Student: One phenylalanine stands out on this target, the ferric uptake regulation protein from Campylobacterales: it lies on a helix, in the middle of a greasy patch. A 92-residue minibinder is modelled against that patch, and I want to know which side chains suit it.
Target sequence: MENSQEMAFNIFLDSFKKNVSKVGFKNTIQKDYILKTLYLSKKHLTADDIFLEIKEKYNMSVGMATIYNAIKFLHEMHLVNLLNIGDGTIRYEFNHEIHHDHLICTNCSSIIEFTDEIIEEQQNTIAKKYDFYLKEHIMILYGICEKCQKVDSNS
Starting design: SFAEEVRQGRLALMRFFFALGLRQFQSPAYKAASAARQRDIVARYREVMEDLLDPNDPSSVGIYNQFMRVSDIVLAHVDREDRADRRRRGLN

Computed backbone of the complex, before any changes:
Amino acid sequence: MENSQEMAFNIFLDSFKKNVSKVGFKNTIQKDYILKTLYLSKKHLTADDIFLEIKEKYNMSVGMATIYNAIKFLHEMHLVNLLNIGDGTIRYEFNHEIHHDHLICTNCSSIIEFTDEIIEEQQNTIAKKYDFYLKEHIMILYGICEKCQKVDSNS
Amino acid sequence: SFAEEVRQGRLALMRFFFALGLRQFQSPAYKAASAARQRDIVARYREVMEDLLDPNDPSSVGIYNQFMRVSDIVLAHVDREDRADRRRRGLN
Repeated sequence: MENSQEMAFNIFLDSFKKNVSKVGFKNTIQKDYILKTLYLSKKHLTADDIFLEIKEKYNMSVGMATIYNAIKFLHEMHLVNLLNIGDGTIRYEFNHEIHHDHLICTNCSSIIEFTDEIIEEQQNTIAKKYDFYLKEHIMILYGICEKCQKVDSNS
Repeated sequence: SFAEEVRQGRLALMRFFFALGLRQFQSPAYKAASAARQRDIVARYREVMEDLLDPNDPSSVGIYNQFMRVSDIVLAHVDREDRADRRRRGLN
């Protein structure tokens, strides 16, 4: 069980590192351990929890500034979710369900990322109507943005 | 199971690089780059999607096909801007 989960993560990490490098982003061993800690934890960790887990499990000391910078990057890329408990404590978790819908302008390629709860509910309603357990979806809406509509009306 | 966890990890990576690519294509650094550089950047993300594709997994195929369509739109825009820029430089 532990070996199986770590083996799956190692496959994930190898593919991640190969492809992150291919698109021109640097990867560090510190980011690898932060990502591993969040991936395997299955719970919401504070930055201090991440520091302690890496130190205890991997005998490695990763500075708090490095942890915060890595979390910021991973959150901007939607690999990490934030949970604000409301008392100033922020916790982090690996995002196993990276989920965004997109609006894309077919003329200028501008992109708007969105999530809409009503759309999510209707997708589940449709799945239930046809006796599906809905596991995931991808939705892209193709159209013409306001800026390009003004250009098209003048041409 | 191990196999399902590996599958979910692959799909998560496909979605991650999809989002990363789209954000990079909207970035100031990308927009300031030459048309040749822009094409190279998009090509690298298409290569990533090819590497991650599992043709036997309908979810993987779906993500792949959507990215290829989006990246085609992005490249068509690069081509249009490239042609417009060459015309501007040719006018003295």

Tutor: That residue is the target's Phe16, with Phe12, Val20, Met77 and Leu79 nearby. The binder's long first helix lies against it, and the binder has a Phe16 of its own, so I always say whose residue I mean. Everything here is calculated: the structures are computer predictions, and each effect is judged from the modelled interface, not from an experiment. The starting design is the first baseline.

Student: The first variant carries p.Arg15Lys and p.Phe17Arg, both on helix 1. What happens?

Tutor: Predicted affinity falls sharply, and the baseline stays. In the baseline, binder Phe17 packs against the target's Phe16, Asn19, Val20 and Val23, while Arg15 touches Ile98 and forms a salt bridge with Glu136. The variant's placement is too uncertain to read new contacts. A likely reason is that a charged arginine fits poorly among Phe16, Val20 and Val23, though the changes are not separated.

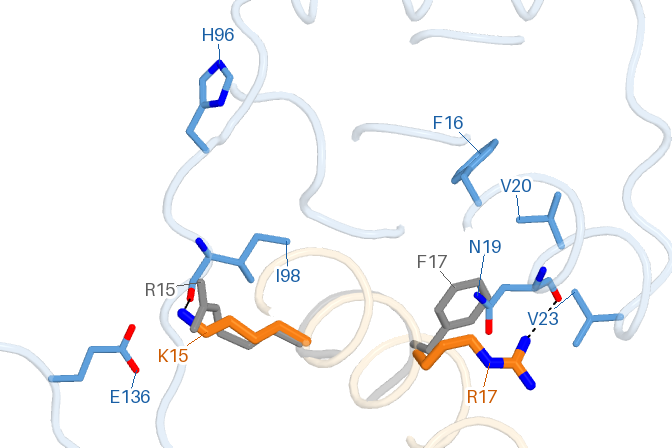
Close-up of p.Phe17Arg and p.Arg15Lys, with the old side chains gray, the new ones orange and target residues, including Phe16, Val20, Val23 and Glu136, blue. Only one of the repeated predictions is pictured each time, with dashes for its possible hydrogen bonds; the text counts only contacts that most of the models share.

Student: p.Val6Leu with p.Ala19Val, again on helix 1?

Tutor: Predicted affinity is essentially unchanged, so the baseline stays. Leu6 rests on the target's Ala8 and Ile11, just as Val6 does. Residue 19 makes only light contact either way, shifting from Met77 and Glu113 to His78, His102 and Glu113. Leucine is slightly larger than valine but equally greasy, which probably explains why the contacts at residue 6 survive.

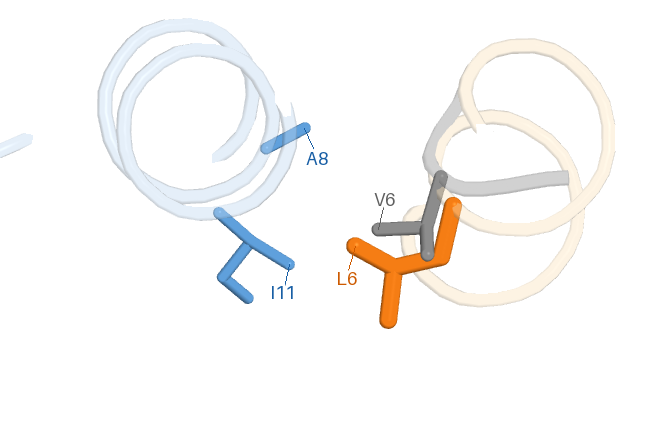
Close-up of p.Val6Leu beside target residues Ala8 and Ile11.

Student: Further along that helix, p.Leu20Val and p.Arg23Glu. The second reverses a charge.

Tutor: Even so, the variant is predicted to bind about as well as the baseline, which is kept. Val20 still packs on the target's Phe25 and Met77. Arg23 gives up more: its hydrogen bonds to His78 and to the backbone of Glu76, and its salt bridge with Glu113. Glu23 keeps only the packing on Met77. The contacts don't explain why so large a loss costs so little.

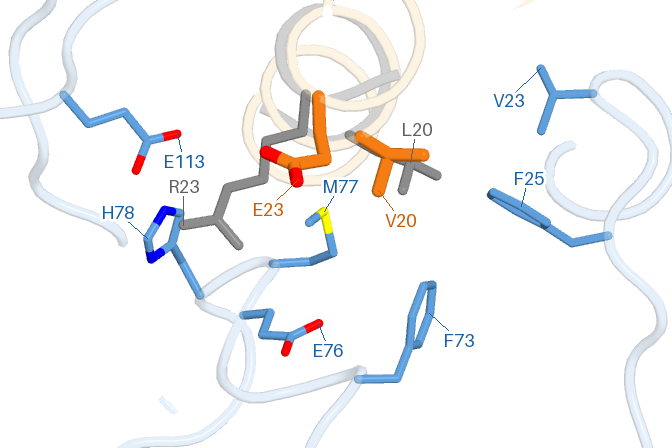
Close-up of p.Leu20Val and p.Arg23Glu, with target residues including Phe25, Glu76, Met77, His78 and Glu113.

Student: Now a group of changes: p.Phe16Met, p.Gln26Arg, p.Val48Leu and p.Ile63Leu.

Tutor: There is a large predicted loss, and the baseline stays. Binder Phe16 packs on the target's Phe16, Met77 and Leu79; Met16 touches Phe12, Leu79 and Ile98 instead. Arg26 trades a hydrogen bond to the backbone of Ser109 for one to that of Ile111. On helix 3, Leu48 keeps Asn19 but loses Lys22, while Leu63 on helix 4 still covers Ile138. Losing an aromatic ring from the greasy patch may contribute, but nothing here isolates it.

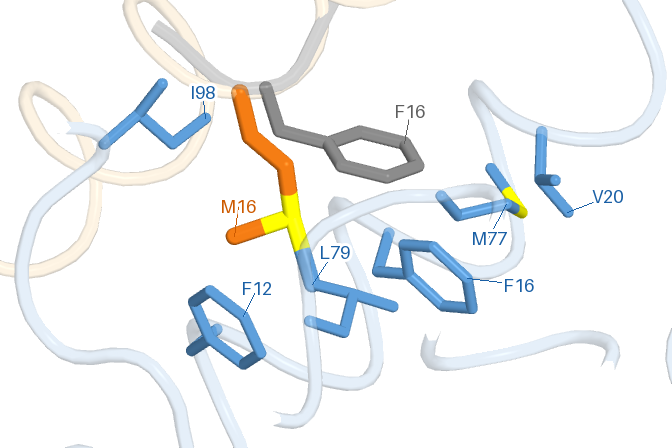
Close-up of p.Phe16Met, with target residues including Phe12, Phe16, Met77, Leu79 and Ile98.

Student: p.Phe2Met together with p.Phe17Pro?

Tutor: Predicted affinity drops heavily, so the baseline is unchanged. Phe2, at the start of helix 1, normally packs on the target's Ser4, Met7, Ala8 and Ile11, and Phe17 covers Phe16, Asn19, Val20 and Val23. The variant gives no placement firm enough to compare. Proline disrupts helices, and residue 17 lies within one, so that change is a plausible culprit, but Met2 cannot be cleared.

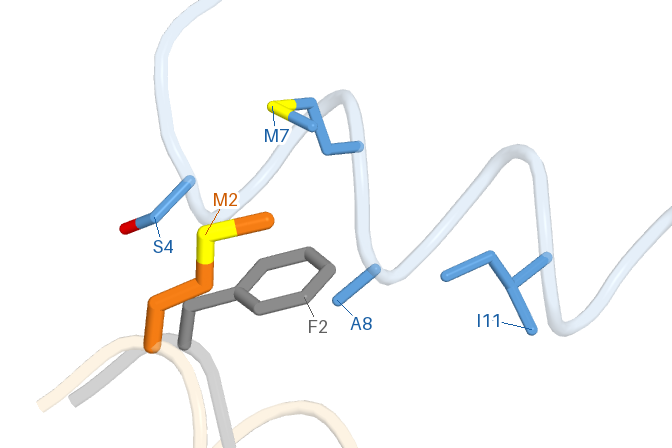
Close-up of p.Phe2Met, with target residues Ser4, Met7, Ala8 and Ile11.

Student: A single change on helix 3: p.Arg44Glu.

Tutor: Predicted affinity hardly moves, and the baseline remains. Arg44 hydrogen-bonds to the backbone of the target's Lys22; Glu44 only skims Lys22 and Val23. Elsewhere, Leu20 loses Met77 and Arg23 loses the backbone of Glu76. Glutamate's negative charge near Lys22 may offset part of the loss.

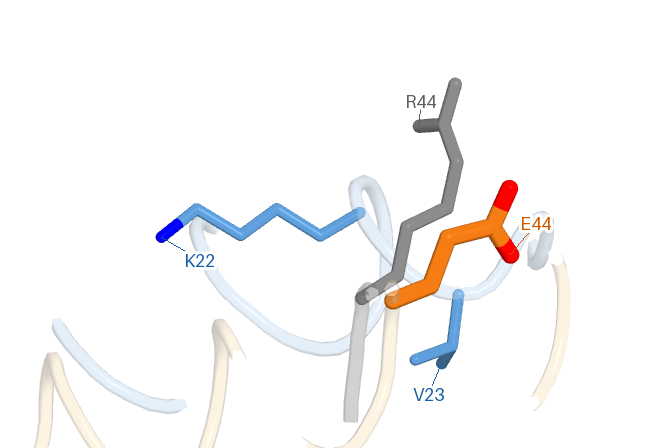
Close-up of p.Arg44Glu, with target residues Lys22 and Val23.

Student: p.Leu13Gln puts a polar side chain on helix 1. Does the greasy patch tolerate it?

Tutor: It does: this variant is predicted to bind on a par with the baseline, which stays. Leu13 packs on the target's Phe12, Ser15 and Phe16. Gln13 keeps all of that and adds hydrogen bonds to Ser15 and to the backbone of Phe12. Those polar contacts probably balance the loss of a greasier side chain.

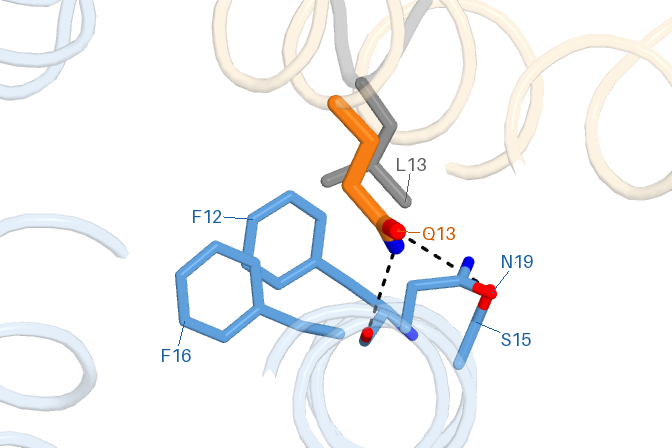
Close-up of p.Leu13Gln, with target residues Phe12, Ser15, Phe16 and Asn19.

Student: What about p.Phe16Lys, alone, facing the same patch?

Tutor: Predicted affinity rises, and this variant becomes the baseline. Lys16 gives up the target's Phe16 and Met77 but still packs on Leu79, adds His78, and hydrogen-bonds to the backbones of His78 and Asn95. Binder residues Leu20 and Arg23 each lose a contact. Lysine is long and charged, so it can probably lie along the greasy surface while its end meets polar backbone.

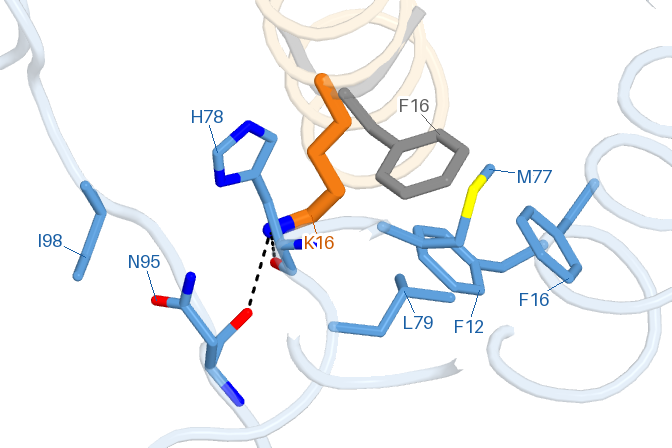
Close-up of p.Phe16Lys, with target residues including Phe16, Met77, His78, Leu79 and Asn95.

Student: On the Lys16 baseline comes p.Val48Glu, on helix 3. Lys22 is close by, so would an acid suit it?

Tutor: Not in this model: predicted affinity is far lower, and the Lys16 baseline stays. Val48 packs on the target's Asn19 and Lys22, but the variant has no dependable placement, so any contact by Glu48 is unknown. Charge alone would suggest a good match with Lys22, and the contacts don't explain the fall.

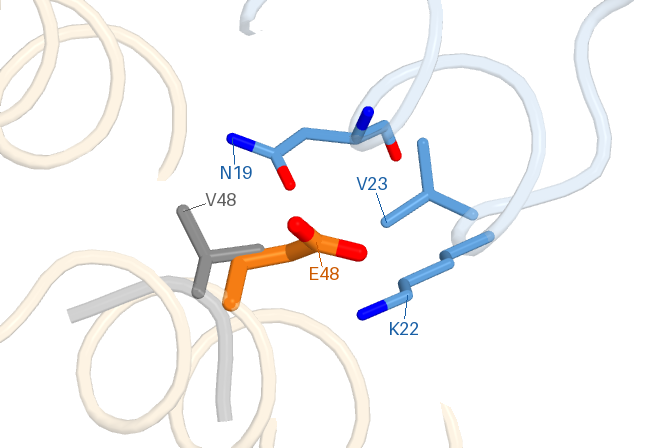
Close-up of p.Val48Glu, with target residues Asn19, Lys22 and Val23.

Student: Another group: p.Lys16Phe, which restores the original residue, with p.Gln24Gly, p.Glu50Arg and p.Ile63Arg.

Tutor: There is a predicted gain, and all four changes enter the baseline. Binder Phe16 now packs on the target's Phe16, Phe73, Met77 and Leu79. Arg63 still rests on Ile138, while Gly24 and Arg50 have no steady target contact. Arg15 swaps its salt bridge with Glu136 for hydrogen bonds to the backbones of Asn95 and Glu97. Since Lys16 beat Phe16 when tested alone, the credit can't simply go to the phenylalanine; it belongs to the group.

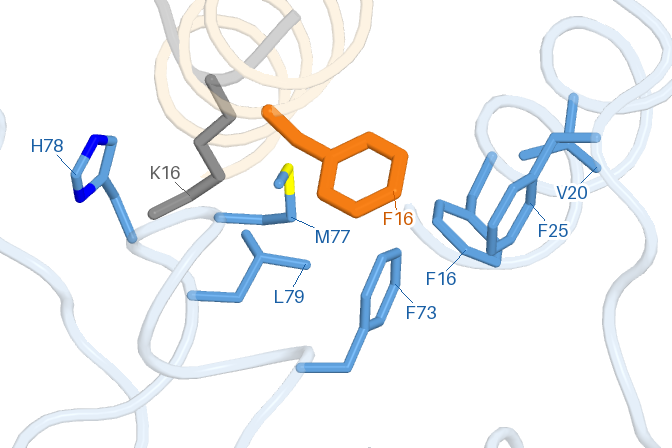
Close-up of p.Lys16Phe, with target residues including Phe16, Phe73, Met77, His78 and Leu79.

Student: p.Leu13Gln returns on this baseline, joined by p.Ile73Val on helix 4.

Tutor: Predicted affinity is practically level, so the baseline holds. Gln13 again keeps the target's Phe12, Ser15 and Phe16, with hydrogen bonds to the backbone of Phe12 and to Ser15 and Asn19. Val73 retains Ile104 but loses Ser109 and Tyr142, plausibly because it is smaller. Residue 13 again seems to accept either a greasy or a polar side chain.

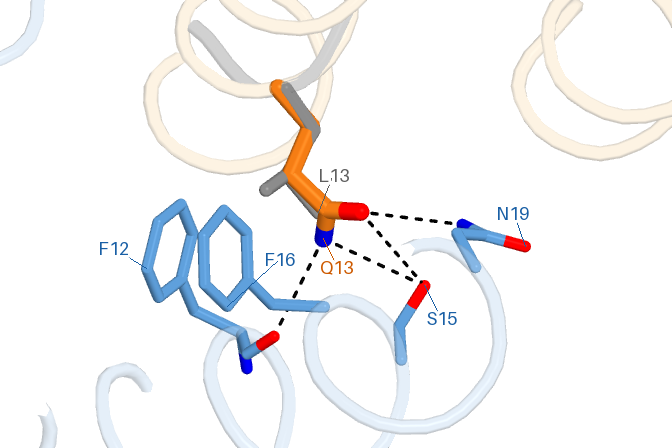
Close-up of p.Leu13Gln on the newer baseline, with target residues Phe12, Ser15, Phe16 and Asn19.

Student: p.Leu11Tyr and p.Phe16Asp, both on helix 1?

Tutor: The variant is predicted to bind much worse, and the baseline stays. Tyr11 gains packing and a hydrogen bond with the target's Glu136, which Leu11 only grazes. Asp16, however, has no steady target contact, so the packing on Phe16, Phe73, Met77 and Leu79 disappears. A short, charged side chain is a poor match for those greasy residues, which probably outweighs the gain at residue 11.

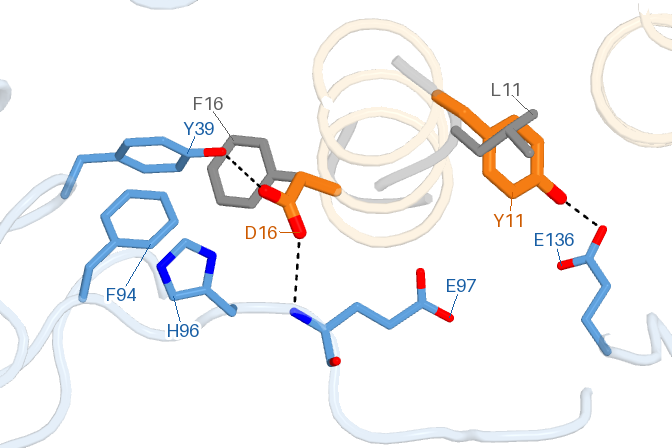
Close-up of p.Phe16Asp and p.Leu11Tyr, the old binder laid onto the new pose, with target residues including Phe94, Glu97 and Glu136.

Student: Next, p.Phe2Val, p.Glu5Lys, p.Phe16Leu and p.His77Lys.

Tutor: Predicted affinity is lower, clearly though not drastically, so the baseline stays. Val2 keeps only Ser4 of the target's Ser4, Met7, Ala8 and Ile11. Lys5 keeps Ala8 but loses Gln5 and Tyr39, including a hydrogen bond to Tyr39. Leu16 holds Phe16 and Leu79 and gains Ile98, but misses Phe73 and Met77. In a loop, Lys77 still packs on Cys108. Smaller side chains at residues 2 and 16 probably cover less surface, though the share of each change is unknown.

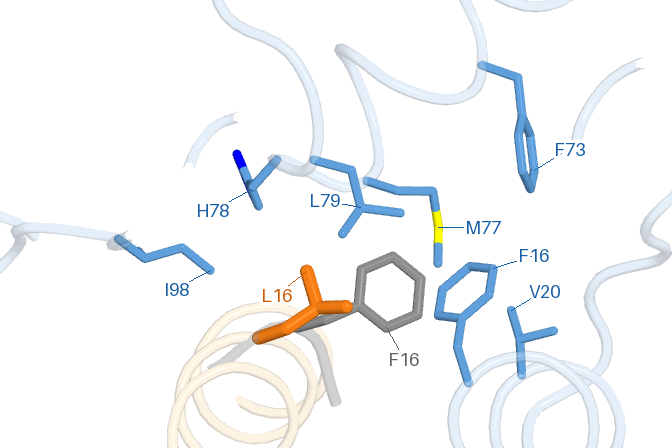
Close-up of p.Phe16Leu, with target residues including Phe16, Phe73, Met77, Leu79 and Ile98.

Student: p.Leu13Met on helix 1, with p.Asp51Trp on helix 3?

Tutor: A large predicted loss follows, and the baseline is kept. Met13 still packs on the target's Phe12 and Phe16 but drops Ser15. Asp51 has a salt bridge with Lys22; Trp51 packs on Ser15 and Lys18 instead. Giving up a negative charge beside lysines is a reasonable suspect, but the two changes come together.

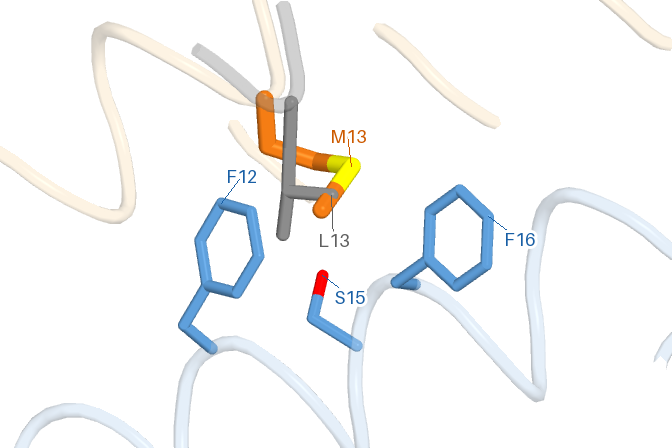
Close-up of p.Leu13Met, with target residues Phe12, Ser15 and Phe16.

Student: p.Val48Ala shrinks a side chain on helix 3, and p.Ala76Pro stiffens a loop.

Tutor: Predicted affinity is higher, and both changes join the baseline. Ala48 keeps the target's Asn19 but gives up Lys22, and Pro76, like Ala76, has no steady target contact. The gains appear elsewhere: Gln8 packs on Glu97 and hydrogen-bonds to its backbone, and Leu11 packs on Glu97 too. Arg15, Leu22 and Ser59 each lose a contact. The smaller Ala48 may let the helices settle closer, but the pair is not separated.

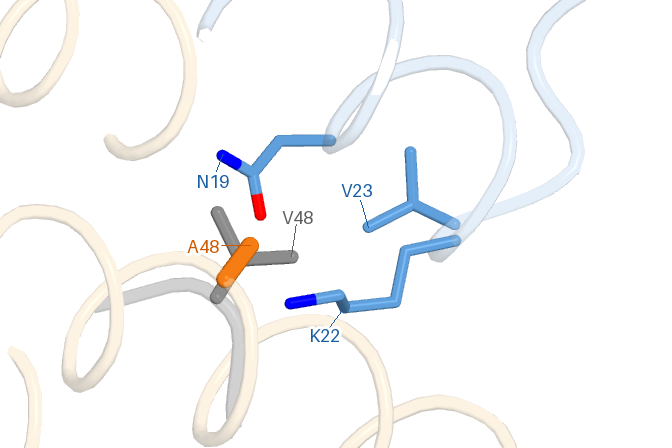
Close-up of p.Val48Ala, with target residues Asn19, Lys22 and Val23.

Student: On that baseline, p.Val6Ala, p.Gln8Glu, p.Ile41Val and p.His77Gln.

Tutor: No real shift in predicted affinity, so the baseline stays. Ala6 only brushes the target's Ala8 and loses Ile11, as expected of a smaller side chain. Glu8 still packs on Glu97 and Ile98 but loses the hydrogen bond to the backbone of Glu97. Residues 41 and 77 have no steady target contact before or after. The trimmed contacts seem affordable in this combination.

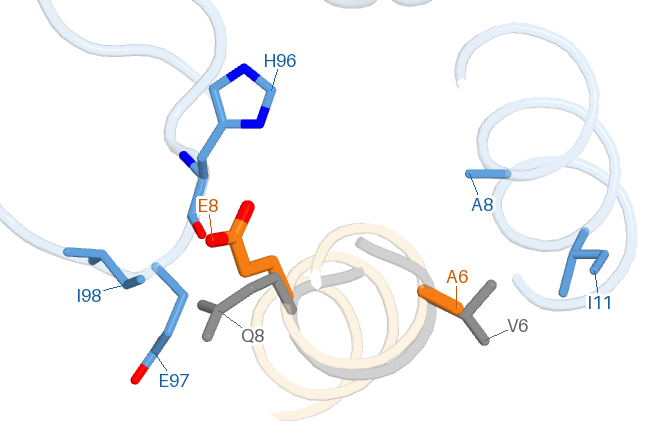
Close-up of p.Gln8Glu and p.Val6Ala, with target residues including Ala8, Ile11, Glu97 and Ile98.

Student: Then p.Glu5Asp, p.Gln8His, p.Ala12Lys and p.Phe16Trp, all on helix 1. Is a bigger ring at residue 16 useful?

Tutor: Not in this company: predicted affinity falls steeply, the binder shifts on the target, and the baseline stays. Trp16 still packs on the target's Phe16, Met77 and Leu79, adds Val20 and Ile98, and hydrogen-bonds to the backbone of Met77, but loses Phe73. Lys12 gains a hydrogen bond to His96. Against that, Asp5 loses Gln5 and Tyr39, and His8 loses Glu97 and Ile98. Tryptophan's extra bulk may force the shift, though any of the partners could share the blame.

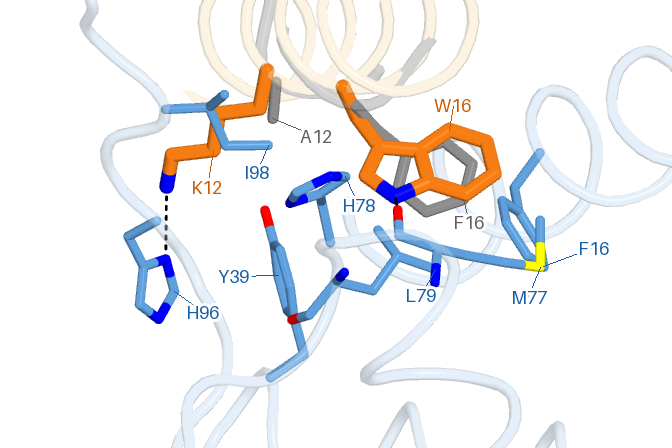
Close-up of p.Phe16Trp and p.Ala12Lys, the old binder laid onto the new pose, with target residues including Phe16, Met77, Leu79 and His96.

Student: And p.Val6Ala again, this time with p.Arg46Asn on helix 3?

Tutor: The variant is predicted to bind far worse, and the baseline is retained. The binder shifts: Ala6 loses the target's Ala8 and Ile11, and Glu5 loses Ala8 and Tyr39. Residue 46 has no steady target contact before or after. Ala6 was harmless in the earlier group, so it does not account for the fall by itself, and the contacts leave the cause open.

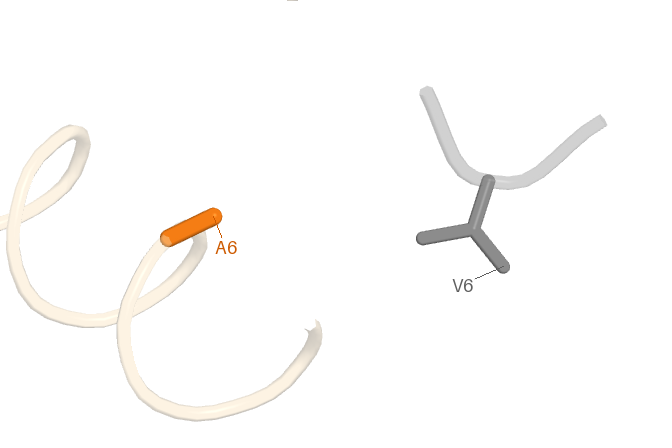
Close-up of p.Val6Ala, the old binder laid onto the new pose, with no target residue close enough to be drawn.

Student: So which design comes out on top?

Tutor: The baseline with Ala48 and Pro76, which also carries Gly24, Arg50 and Arg63 and has Phe16 back in place. Its predicted affinity is far higher than the starting design's, and its modelled interface is confident.
Final design: SFAEEVRQGRLALMRFFFALGLRGFQSPAYKAASAARQRDIVARYREAMRDLLDPNDPSSVGRYNQFMRVSDIVLPHVDREDRADRRRRGLN

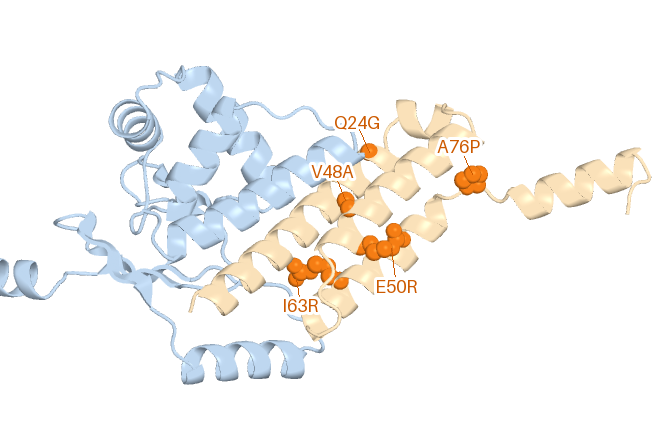
The whole final complex, with the target pale blue, the binder pale orange and the side chains that differ from the start shown as orange spheres.

Student: What does this target want from a binder?

Tutor: Above all, the predictions favor a helix with a greasy face. Binder Phe2 and Val6 cover the target's Ala8 and Ile11, Phe17 covers Val20 and Val23, and Phe16 and Leu20 cover Phe73 and Met77. Phe2 and Phe17 are best left aromatic: every replacement tried sits in a losing variant, though always alongside other changes. Residue 16 accepts phenylalanine or lysine, while methionine, leucine, aspartate and tryptophan appear only in losing groups. Residue 13 takes leucine or glutamine equally well, and residue 6 tolerates leucine, and alanine in one combination but not another.

Around that face, polar groups help. Arg15 and Arg63 pair with the target's Glu97, Asp51 pairs with Lys18, and Glu5 meets Tyr39. Charge matters less at residues 23 and 44, where glutamate costs almost nothing.

The predictions favor a small residue at 48: alanine is part of a gain, glutamate alone brings a large loss, and leucine sits in a losing group. They advise against proline or a charge at residue 17, and against a short acid at 16. Where changes came together, treat these as leads to test one at a time.